Substitutions in a minibinder against dynein light chain from Bdelloidea

The target is dynein light chain from Bdelloidea, with the sequence: MARWEVQHQYSGITDVMKTNILSTISTTIDLYGSSEMFKIADNVRSWLDDTYGKHWSLIIFEVGKCGIGATHFESKYFAVKETKLGWCIDMWKQT

The starting design is a 90-residue minibinder with the sequence: SKEELEEDIKELLEELKEILEEFKELAKEKEEEGDEEKARRAKQLVAIVEKVIYFIENAGDLKEEDLRLFKGFVQRDIAINKEDIAKLKQ

Predicted starting complex, target first:
């Protein structure tokens, strides 16, 4: 099973962006450890703002709580499952 | 303190629920005005805020450091949504 399972990649998320985002999440998990879910989320969100412009939101759910509201995004929405930790990582640029 | 942070987040959640109702009213108003673009945007923002409220309500019992980060997240989300309210009213 691949570590990452892309759930949604809307048109404003290029394949280069996907690669950079997944790499950054991986590095941030390694840095803080998987027990620091909120710190990881805040750090990756801040990196998204710095790299791709403001304003990004990012939330991390345990897999049993995933899957809300995807149909209402148009372009800059990315949702990925980290299969080993059982995390759903959901992010979007609202403005 | 942990208790103060929990109360702060509860108050912020109520503020976000008020914002949700404002987006719902804006969606109706813009639809009645025939502004299809703003009506669609307001409906999208309703769904996004509902997603965030669900996340907040299901966060569970958190340690103080995580509550501090969580409060920051909710405060930031409220600020972003207030900007979007203003844009819809322009």
């Amino acid at each position: 099973m691949a570590r990452w399972e892309v759930q949604h990649q809307y048109s404003g998320i290029t394949d280069v962006m996907k690669t950079n985002i997944l790499s950054t999440i991986s590095t941030t998990i390694d840095l803080y450890g998987s027990s620091e879910m909120f710190k990881i989320a805040d750090n990756v969100r801040s990196w998204l703002d710095d790299t791709y412009g403001k304003h990004w939101s990012l939330i991390i759910f345990e897999v049993g709580k995933c899957g809300i509201g995807a149909t209402h995004f148009e372009s800059k929405y990315f949702a990925v499952k980290e299969t080993k930790l059982g995390w759903c990582i959901d992010m979007w640029k609202q403005t | 303190s942990k208790e103060e942070l929990e109360e702060d987040i509860k108050e912020l959640l109520e503020e976000l629920k008020e914002i949700l109702e404002e987006f719902k009213e804006l969606a109706k108003e813009k639809e009645e005005e025939g502004d299809e673009e703003k009506a669609r945007r307001a409906k999208q923002l309703v769904a996004i805020v509902e997603k965030v409220i669900y996340f907040i309500e299901n966060a569970g019992d958190l340690k103080e450091e995580d509550l501090r980060l969580f409060k920051g997240f909710v405060q930031r989300d409220i600020a972003i949504n207030k900007e979007d309210i203003a844009k819809l009213k322009q």

All structures and binding effects described here were computed, and none were measured.

The first mutant, A47G, ranked higher than the starting design. Ala47, in the binder's second helix, had rested against the target's His72, whereas glycine only grazed it. Removing a methyl group may have let the helix settle differently, but the contacts did not explain the gain. The mutant became the best design so far.

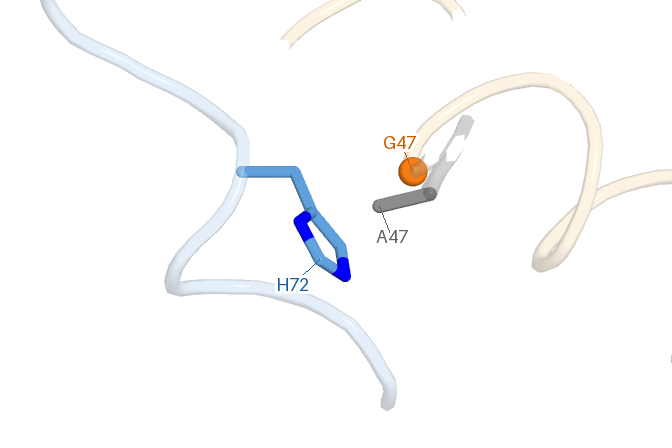
Close-up of A47G near His72, with the old side chain in gray, the new one in orange and the target's residues in blue. The close-ups each come from a single predicted structure, whose polar contacts are dashed; the description keeps to bonds found in a majority of the models.

Q44N, in the same helix, left predicted binding about the same. The binder's Gln44 had formed a hydrogen bond with the backbone of the target's His72. The shorter asparagine lay against His72 and bonded to the target's Glu74 instead, apparently an even exchange. The substitution was not kept.

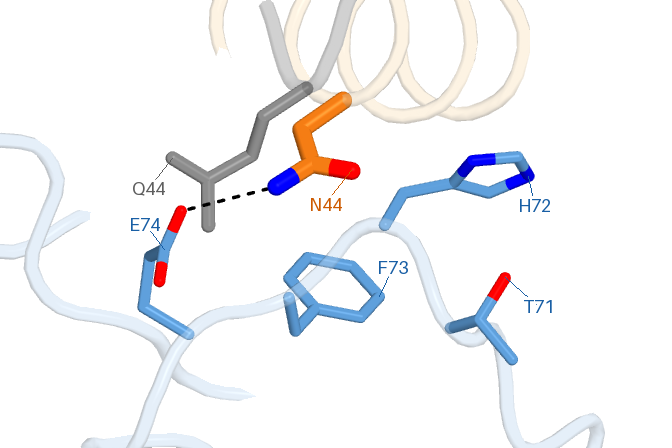
Close-up of Q44N with the target's Thr71, His72, Phe73 and Glu74.

Q44D/R76L was strongly disfavored by the calculation and was dropped. The mutant could not be placed reliably on the target, so its contacts were unknown. Before, Gln44 had bonded to the backbone of the target's His72, while Arg76, in the binder's third helix, had formed a salt bridge with the target's Asp49 and a hydrogen bond with the backbone of Trp56. Leucine can make neither of arginine's bonds, and aspartate would bring a negative charge near the target's Glu74. Either substitution could have been responsible.

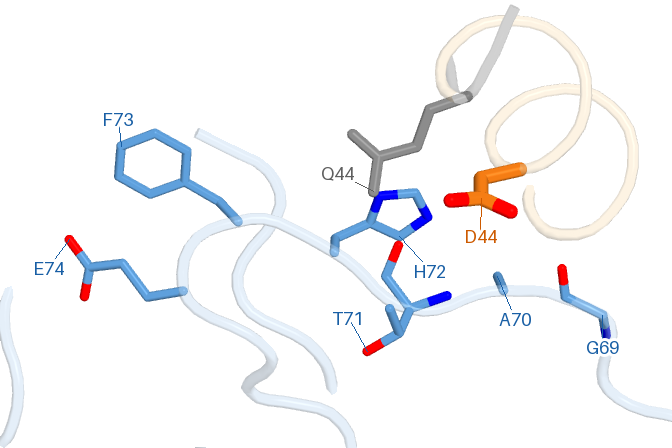
Close-up of Q44D with the target's stretch from Gly69 to Glu74.

E83I ranked level with the best design so far. Glu83, in the third helix, had only brushed the target's His55. Isoleucine leaned on Thr95, the target's last residue, which also gained contact with the binder's Ile80 and hydrogen bonds with its Asp84 and Lys87. Extra contacts at a chain end, which is often mobile, may be worth little. Glu83 stayed.

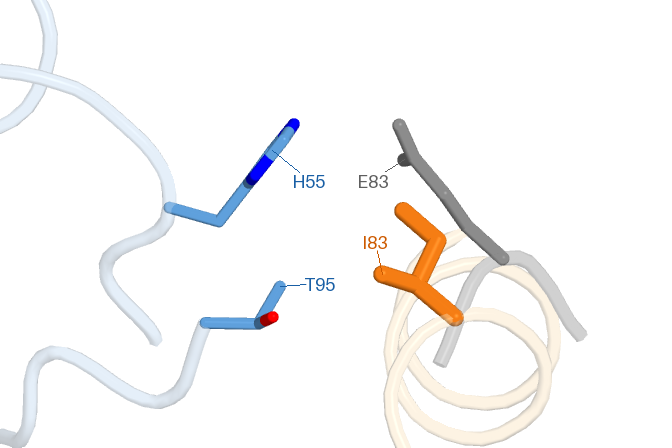
Close-up of E83I with the target's His55 and Thr95.

Q44N/D77Q was predicted to bind more tightly. Asn44 lay against the target's His72 without glutamine's bond to its backbone. In the third helix, Asp77 had scarcely reached the target's Ser57 and Gln94, but the longer, neutral glutamine formed a hydrogen bond with Ser57 on a target strand. The binder's Leu69 also gained contact with the target's Asp42, while its Lys51 lost a bond to the backbone of Ile68. Because Q44N alone had made no difference, D77Q was the likelier source of the gain, alone or together with Asn44. Both substitutions were carried forward.

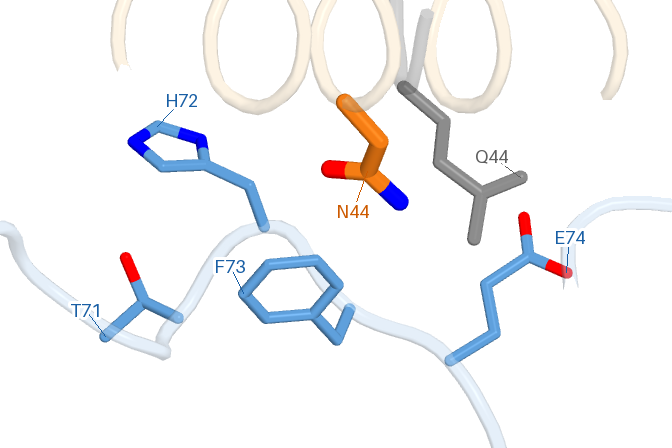
Close-up of Q44N with the target's Thr71, His72, Phe73 and Glu74.

K43E made no appreciable difference in silico. Lys43, in the second helix, had no lasting contact with the target, and glutamate came only just within reach of the target's His72. A position so far to the edge evidently tolerated either charge, and the lysine was retained.

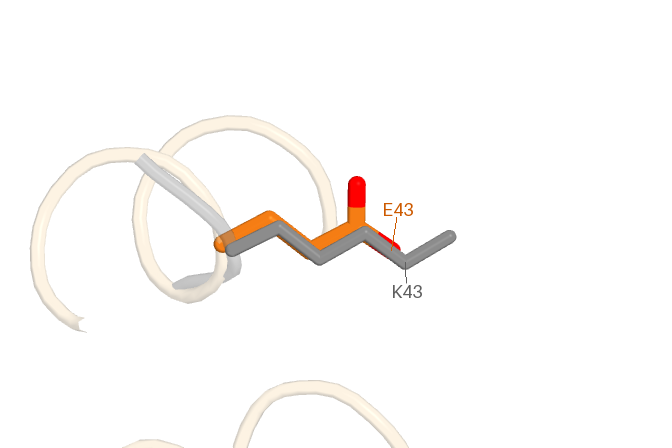
Close-up of K43E, with no target residue near enough to be drawn.

K63R/F70L outperformed the best design so far in silico and replaced it. In the loop between the binder's second and third helices, arginine preserved lysine's salt bridge with the target's Glu36. In the third helix, Leu70 sat against the target's Phe38, as phenylalanine had. The new contact lay elsewhere, as the binder's Phe55 now reached Phe38 too. The smaller leucine may have made room for this, although the pair did not separate the two effects.

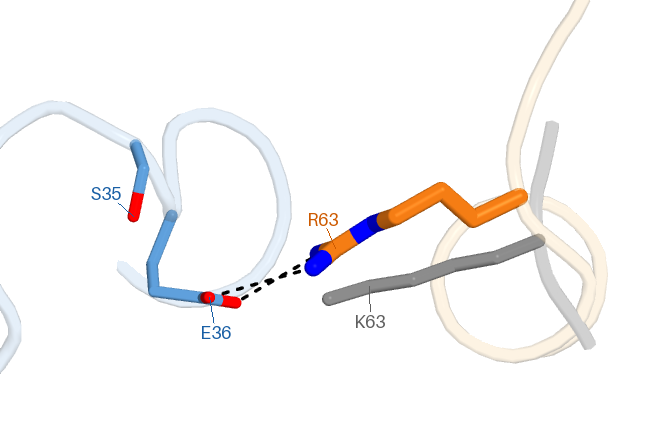
Close-up of K63R with the target's Ser35 and Glu36.

R63M/D84N was less likely to bind, by the model, and was discarded. Uncharged methionine gave up the salt bridge with the target's Glu36 and found no stable partner. In the third helix, Asn84 lost aspartate's hydrogen bond with the target's Gln94, only skimming that residue and Thr95. The binder's Ile48 also lost contact with Gln94. Polar links had thus gone at both ends of the interface, and either loss could have mattered.

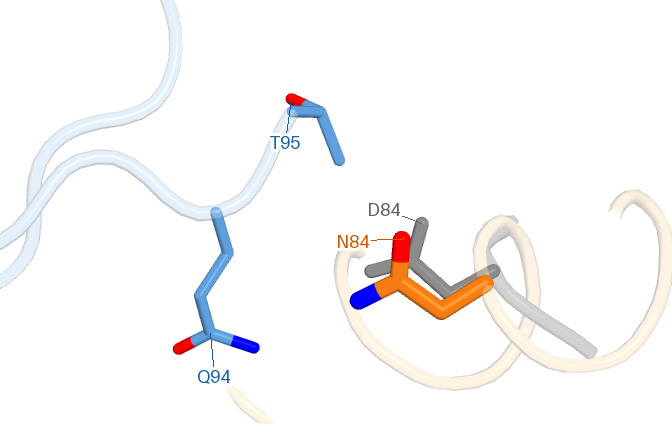
Close-up of D84N with the target's Gln94 and Thr95.

N44Q/E83D was neither favored nor disfavored by the calculation. In the best design so far, Asn44 touched the target's His72 and bonded to Glu74; glutamine touched both without that bond. Asp83 lost glutamate's faint contact with the target's His55. The binder's Arg40 gave up a salt bridge with Glu74, while its Arg41 gained a bond to the backbone of Gln94. These polar contacts seemed interchangeable, and neither substitution was adopted.

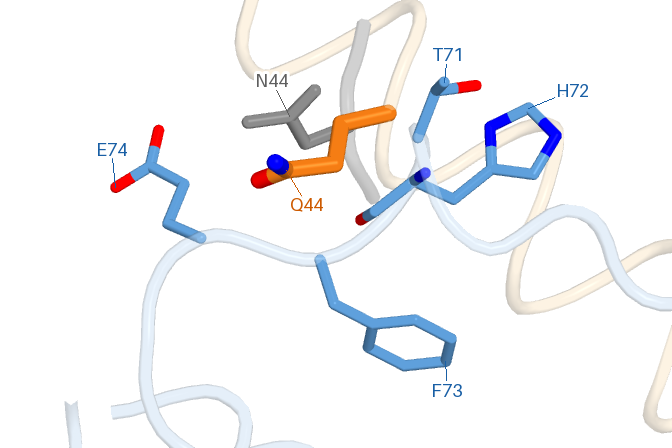
Close-up of N44Q with the target's Thr71, His72, Phe73 and Glu74.

With L45R/E65D, the ranking hardly moved. The binder's Leu45, in the second helix, had been at the limit of contact with the target's Gln94. Arginine lay against Gln94 and formed a salt bridge with Glu74, but the binder's Arg40 lost its own, so one arginine may simply have replaced another. Shortening Glu65, in the third helix, withdrew a negative charge from beside the target's Glu36, with no net benefit for the pair. It was set aside.

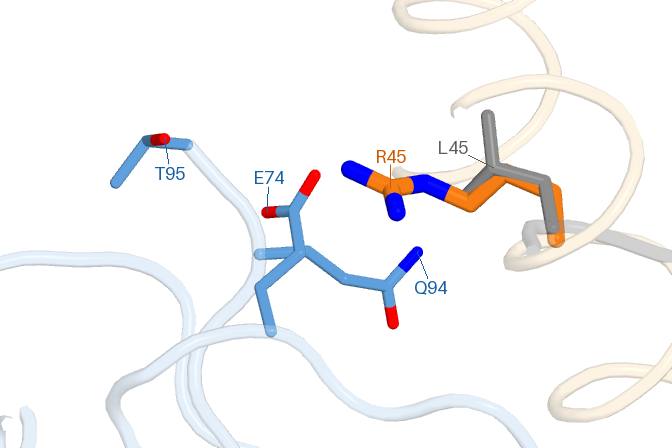
Close-up of L45R with the target's Glu74, Gln94 and Thr95.

R40V was predicted to bind about as well as the best design so far. Valine could not keep Arg40's salt bridge with the target's Glu74, and the binder's Asn44 lost its bond to that residue too. Meanwhile, the binder's Leu45 settled against the target's Gln94, and its Lys51 bonded to Tyr77. The links to Glu74 therefore appeared dispensable, or at least easy to offset. Arg40 remained.

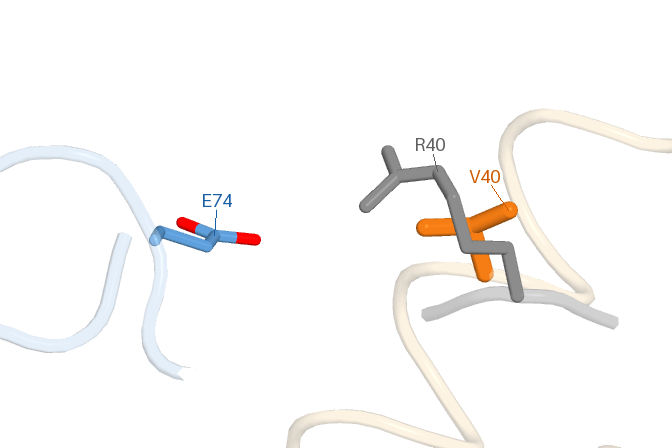
Close-up of R40V with the target's Glu74.

E50S/R63K also performed comparably in silico and was not kept. Neither glutamate nor serine at position 50, in the second helix, engaged the target, and Lys63 maintained the salt bridge with the target's Glu36. The binder's Ile48 and Lys51 lost contact with the target's Gln94 and Trp92, respectively, at no evident cost. Either positive residue seemed to serve at position 63, which suggested that F70L had mattered more in the earlier pair.

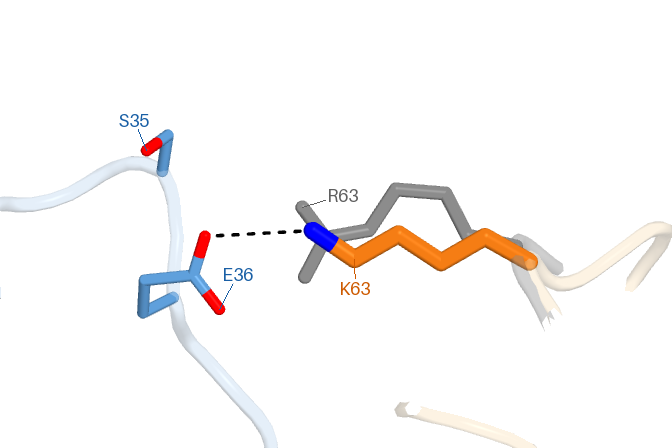
Close-up of R63K with the target's Ser35 and Glu36.

For G47A/Y54F, the calculation showed no clear preference. Ala47 lightly touched the target's Thr71, whereas glycine had grazed His72. Tyr54, in the second helix, had lain on the target's loop residues Cys66 and Ile68, but phenylalanine, lacking the hydroxyl group, held no lasting contact. The binder's Lys51 also parted from the target's Phe73. The tyrosine's contact with this loop appeared to contribute little, and the pair was left behind.

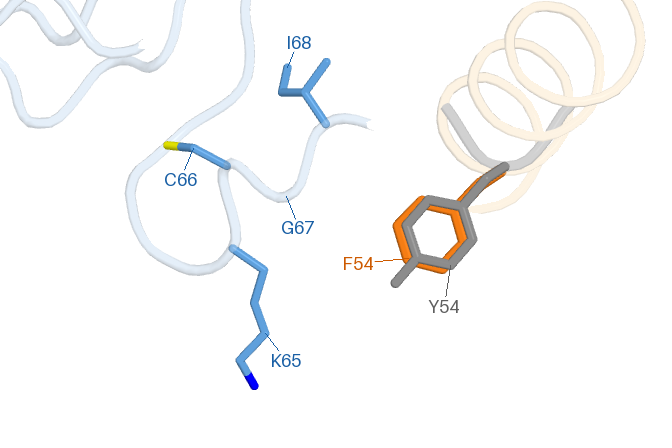
Close-up of Y54F with the target's Lys65, Cys66, Gly67 and Ile68.

L45H/K87P ranked about the same as the best design so far, which stayed in place. Like leucine, His45 made only glancing contact with the target's Gln94. Pro87 lost lysine's slight contact with the target's Thr95, and the binder's Asp84 lost its bond to Gln94. Proline disrupts helices, but this close to the end of the third helix it probably disturbed little. The tolerated loss of the Asp84 bond also hinted that R63M had been the costlier half of R63M/D84N.

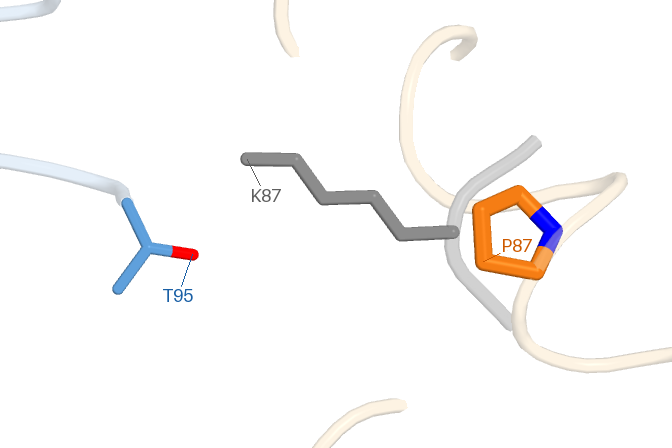
Close-up of K87P with the target's Thr95.

F55M was predicted to bind much more weakly and was not carried forward. Phe55, in the second helix, had spanned the target's Phe38 and Ile59, whereas methionine reached only Ile59. The binder's Lys51 gained contact with Ile59, and its Asn44 lost the bond to the target's Glu74, a loss that had been tolerated before. The likeliest explanation was that a slim, flexible side chain could not fill this hydrophobic site as a broad aromatic ring did.

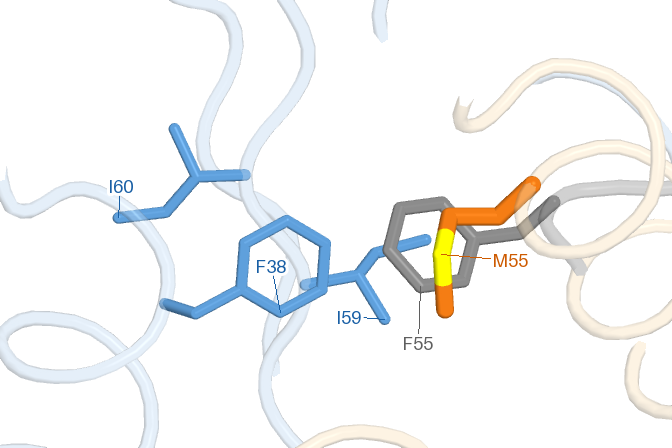
Close-up of F55M with the target's Phe38, Ile59 and Ile60.

I48W/R63Y underperformed by a wide margin in silico and was dropped. No dependable bound arrangement emerged, leaving only the old contacts as a guide. Ile48, in the second helix, had nestled among the target's Phe73, Trp92 and Gln94, where tryptophan may have been too bulky. Tyrosine at position 63 also lacked the charge for a salt bridge with the target's Glu36. The result could not be assigned to either substitution alone.

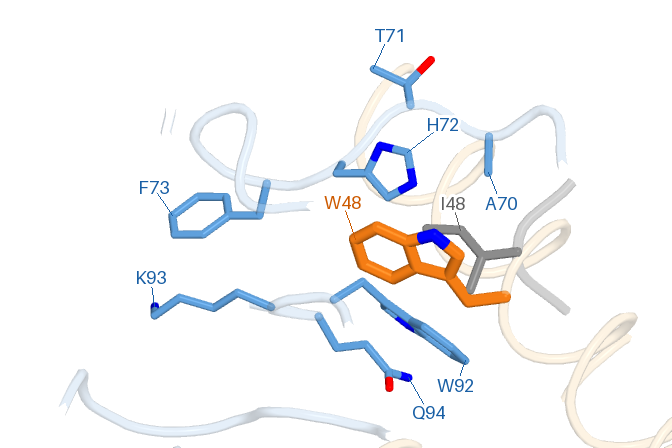
Close-up of I48W with target residues including His72, Phe73, Trp92 and Gln94.

K87H left the predicted binding essentially unchanged. Histidine lost the marginal contact of Lys87 with the target's Thr95, and the binder's Lys51 slipped away from the target's Ile68. As with proline, the end of the third helix seemed indifferent to the side chain. The substitution was not taken up.

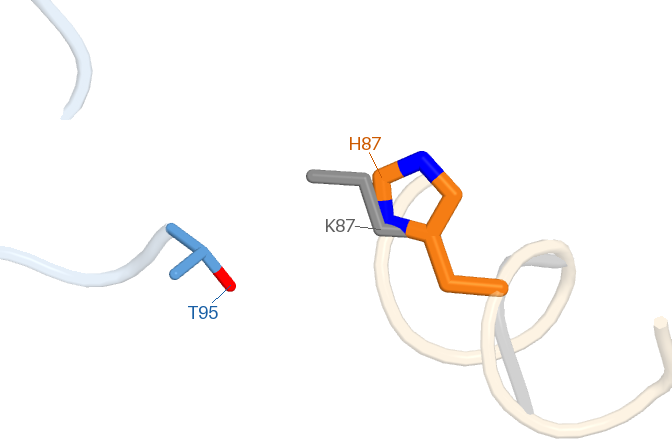
Close-up of K87H with the target's Thr95.

G47A on its own ranked alongside the best design so far, so glycine stayed. Alanine again brushed the target's Thr71 in place of His72. The binder's Ile48 and Lys51 both lost contact with the target's Phe73, but Ile48 gained His72 and Lys51 bonded to Tyr77. The early advantage of glycine was no longer evident, so it may have depended on the rest of the binder's sequence.

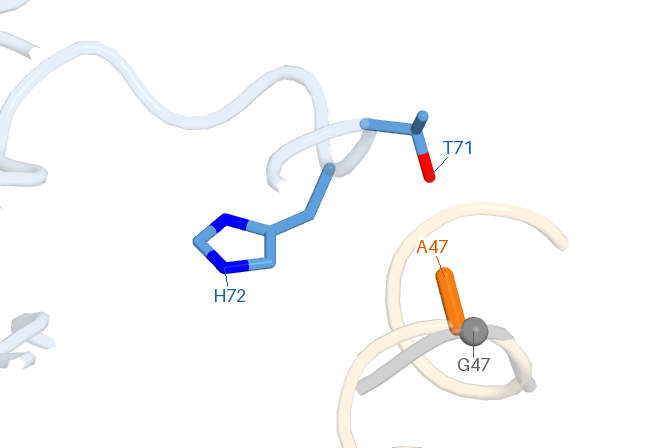
Close-up of G47A with the target's Thr71 and His72.

The best design overall was the one reached with K63R/F70L, carrying Q44N/A47G/K63R/F70L/D77Q. It ranked far higher than the starting design, and its interface was predicted with confidence. Its sequence was: SKEELEEDIKELLEELKEILEEFKELAKEKEEEGDEEKARRAKNLVGIVEKVIYFIENAGDLREEDLRLLKGFVQRQIAINKEDIAKLKQ

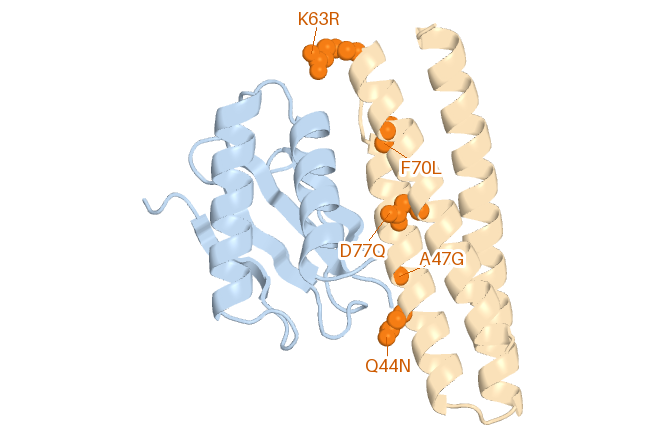
The final complex, with the target in pale blue, the binder in pale orange and the side chains that differ from the start as orange spheres.

For this target, the predictions favored covering two hydrophobic patches. The target's Phe38 and Ile59 were met by the binder's Phe55, Leu62, Leu69, Leu70 and Phe73. The clearest single preference was for the aromatic ring at position 55 over methionine, and leucine at 70 was part of a favored pair. The target's Phe73 and Trp92 were covered by the binder's Ile48, Val52 and Lys51, with the lysine also forming a salt bridge to the target's Asp90. Of the residues in this second group, only Ile48 was varied, and only in a pair.

Around these patches, the predictions favored a positive residue at binder position 63 facing the target's Glu36, and glutamine at 77 reaching its Ser57. They also supported keeping Arg76, which in the final design paired with the target's Asp42 despite lying close to its Arg45. Binder positions 40, 43, 45, 50, 54, 83 and 87 tolerated the substitutions tried, as did either amide at 44 and, in the end, either glycine or alanine at 47. Extra contacts with the target's Glu74 or Thr95 brought no predicted gain.

The calculations argued most directly against methionine at binder position 55. They also gave reason to avoid tryptophan at 48, aspartate at 44, leucine at 76, an uncharged residue at 63 and possibly asparagine at 84, though each of these was disfavored only as part of a pair.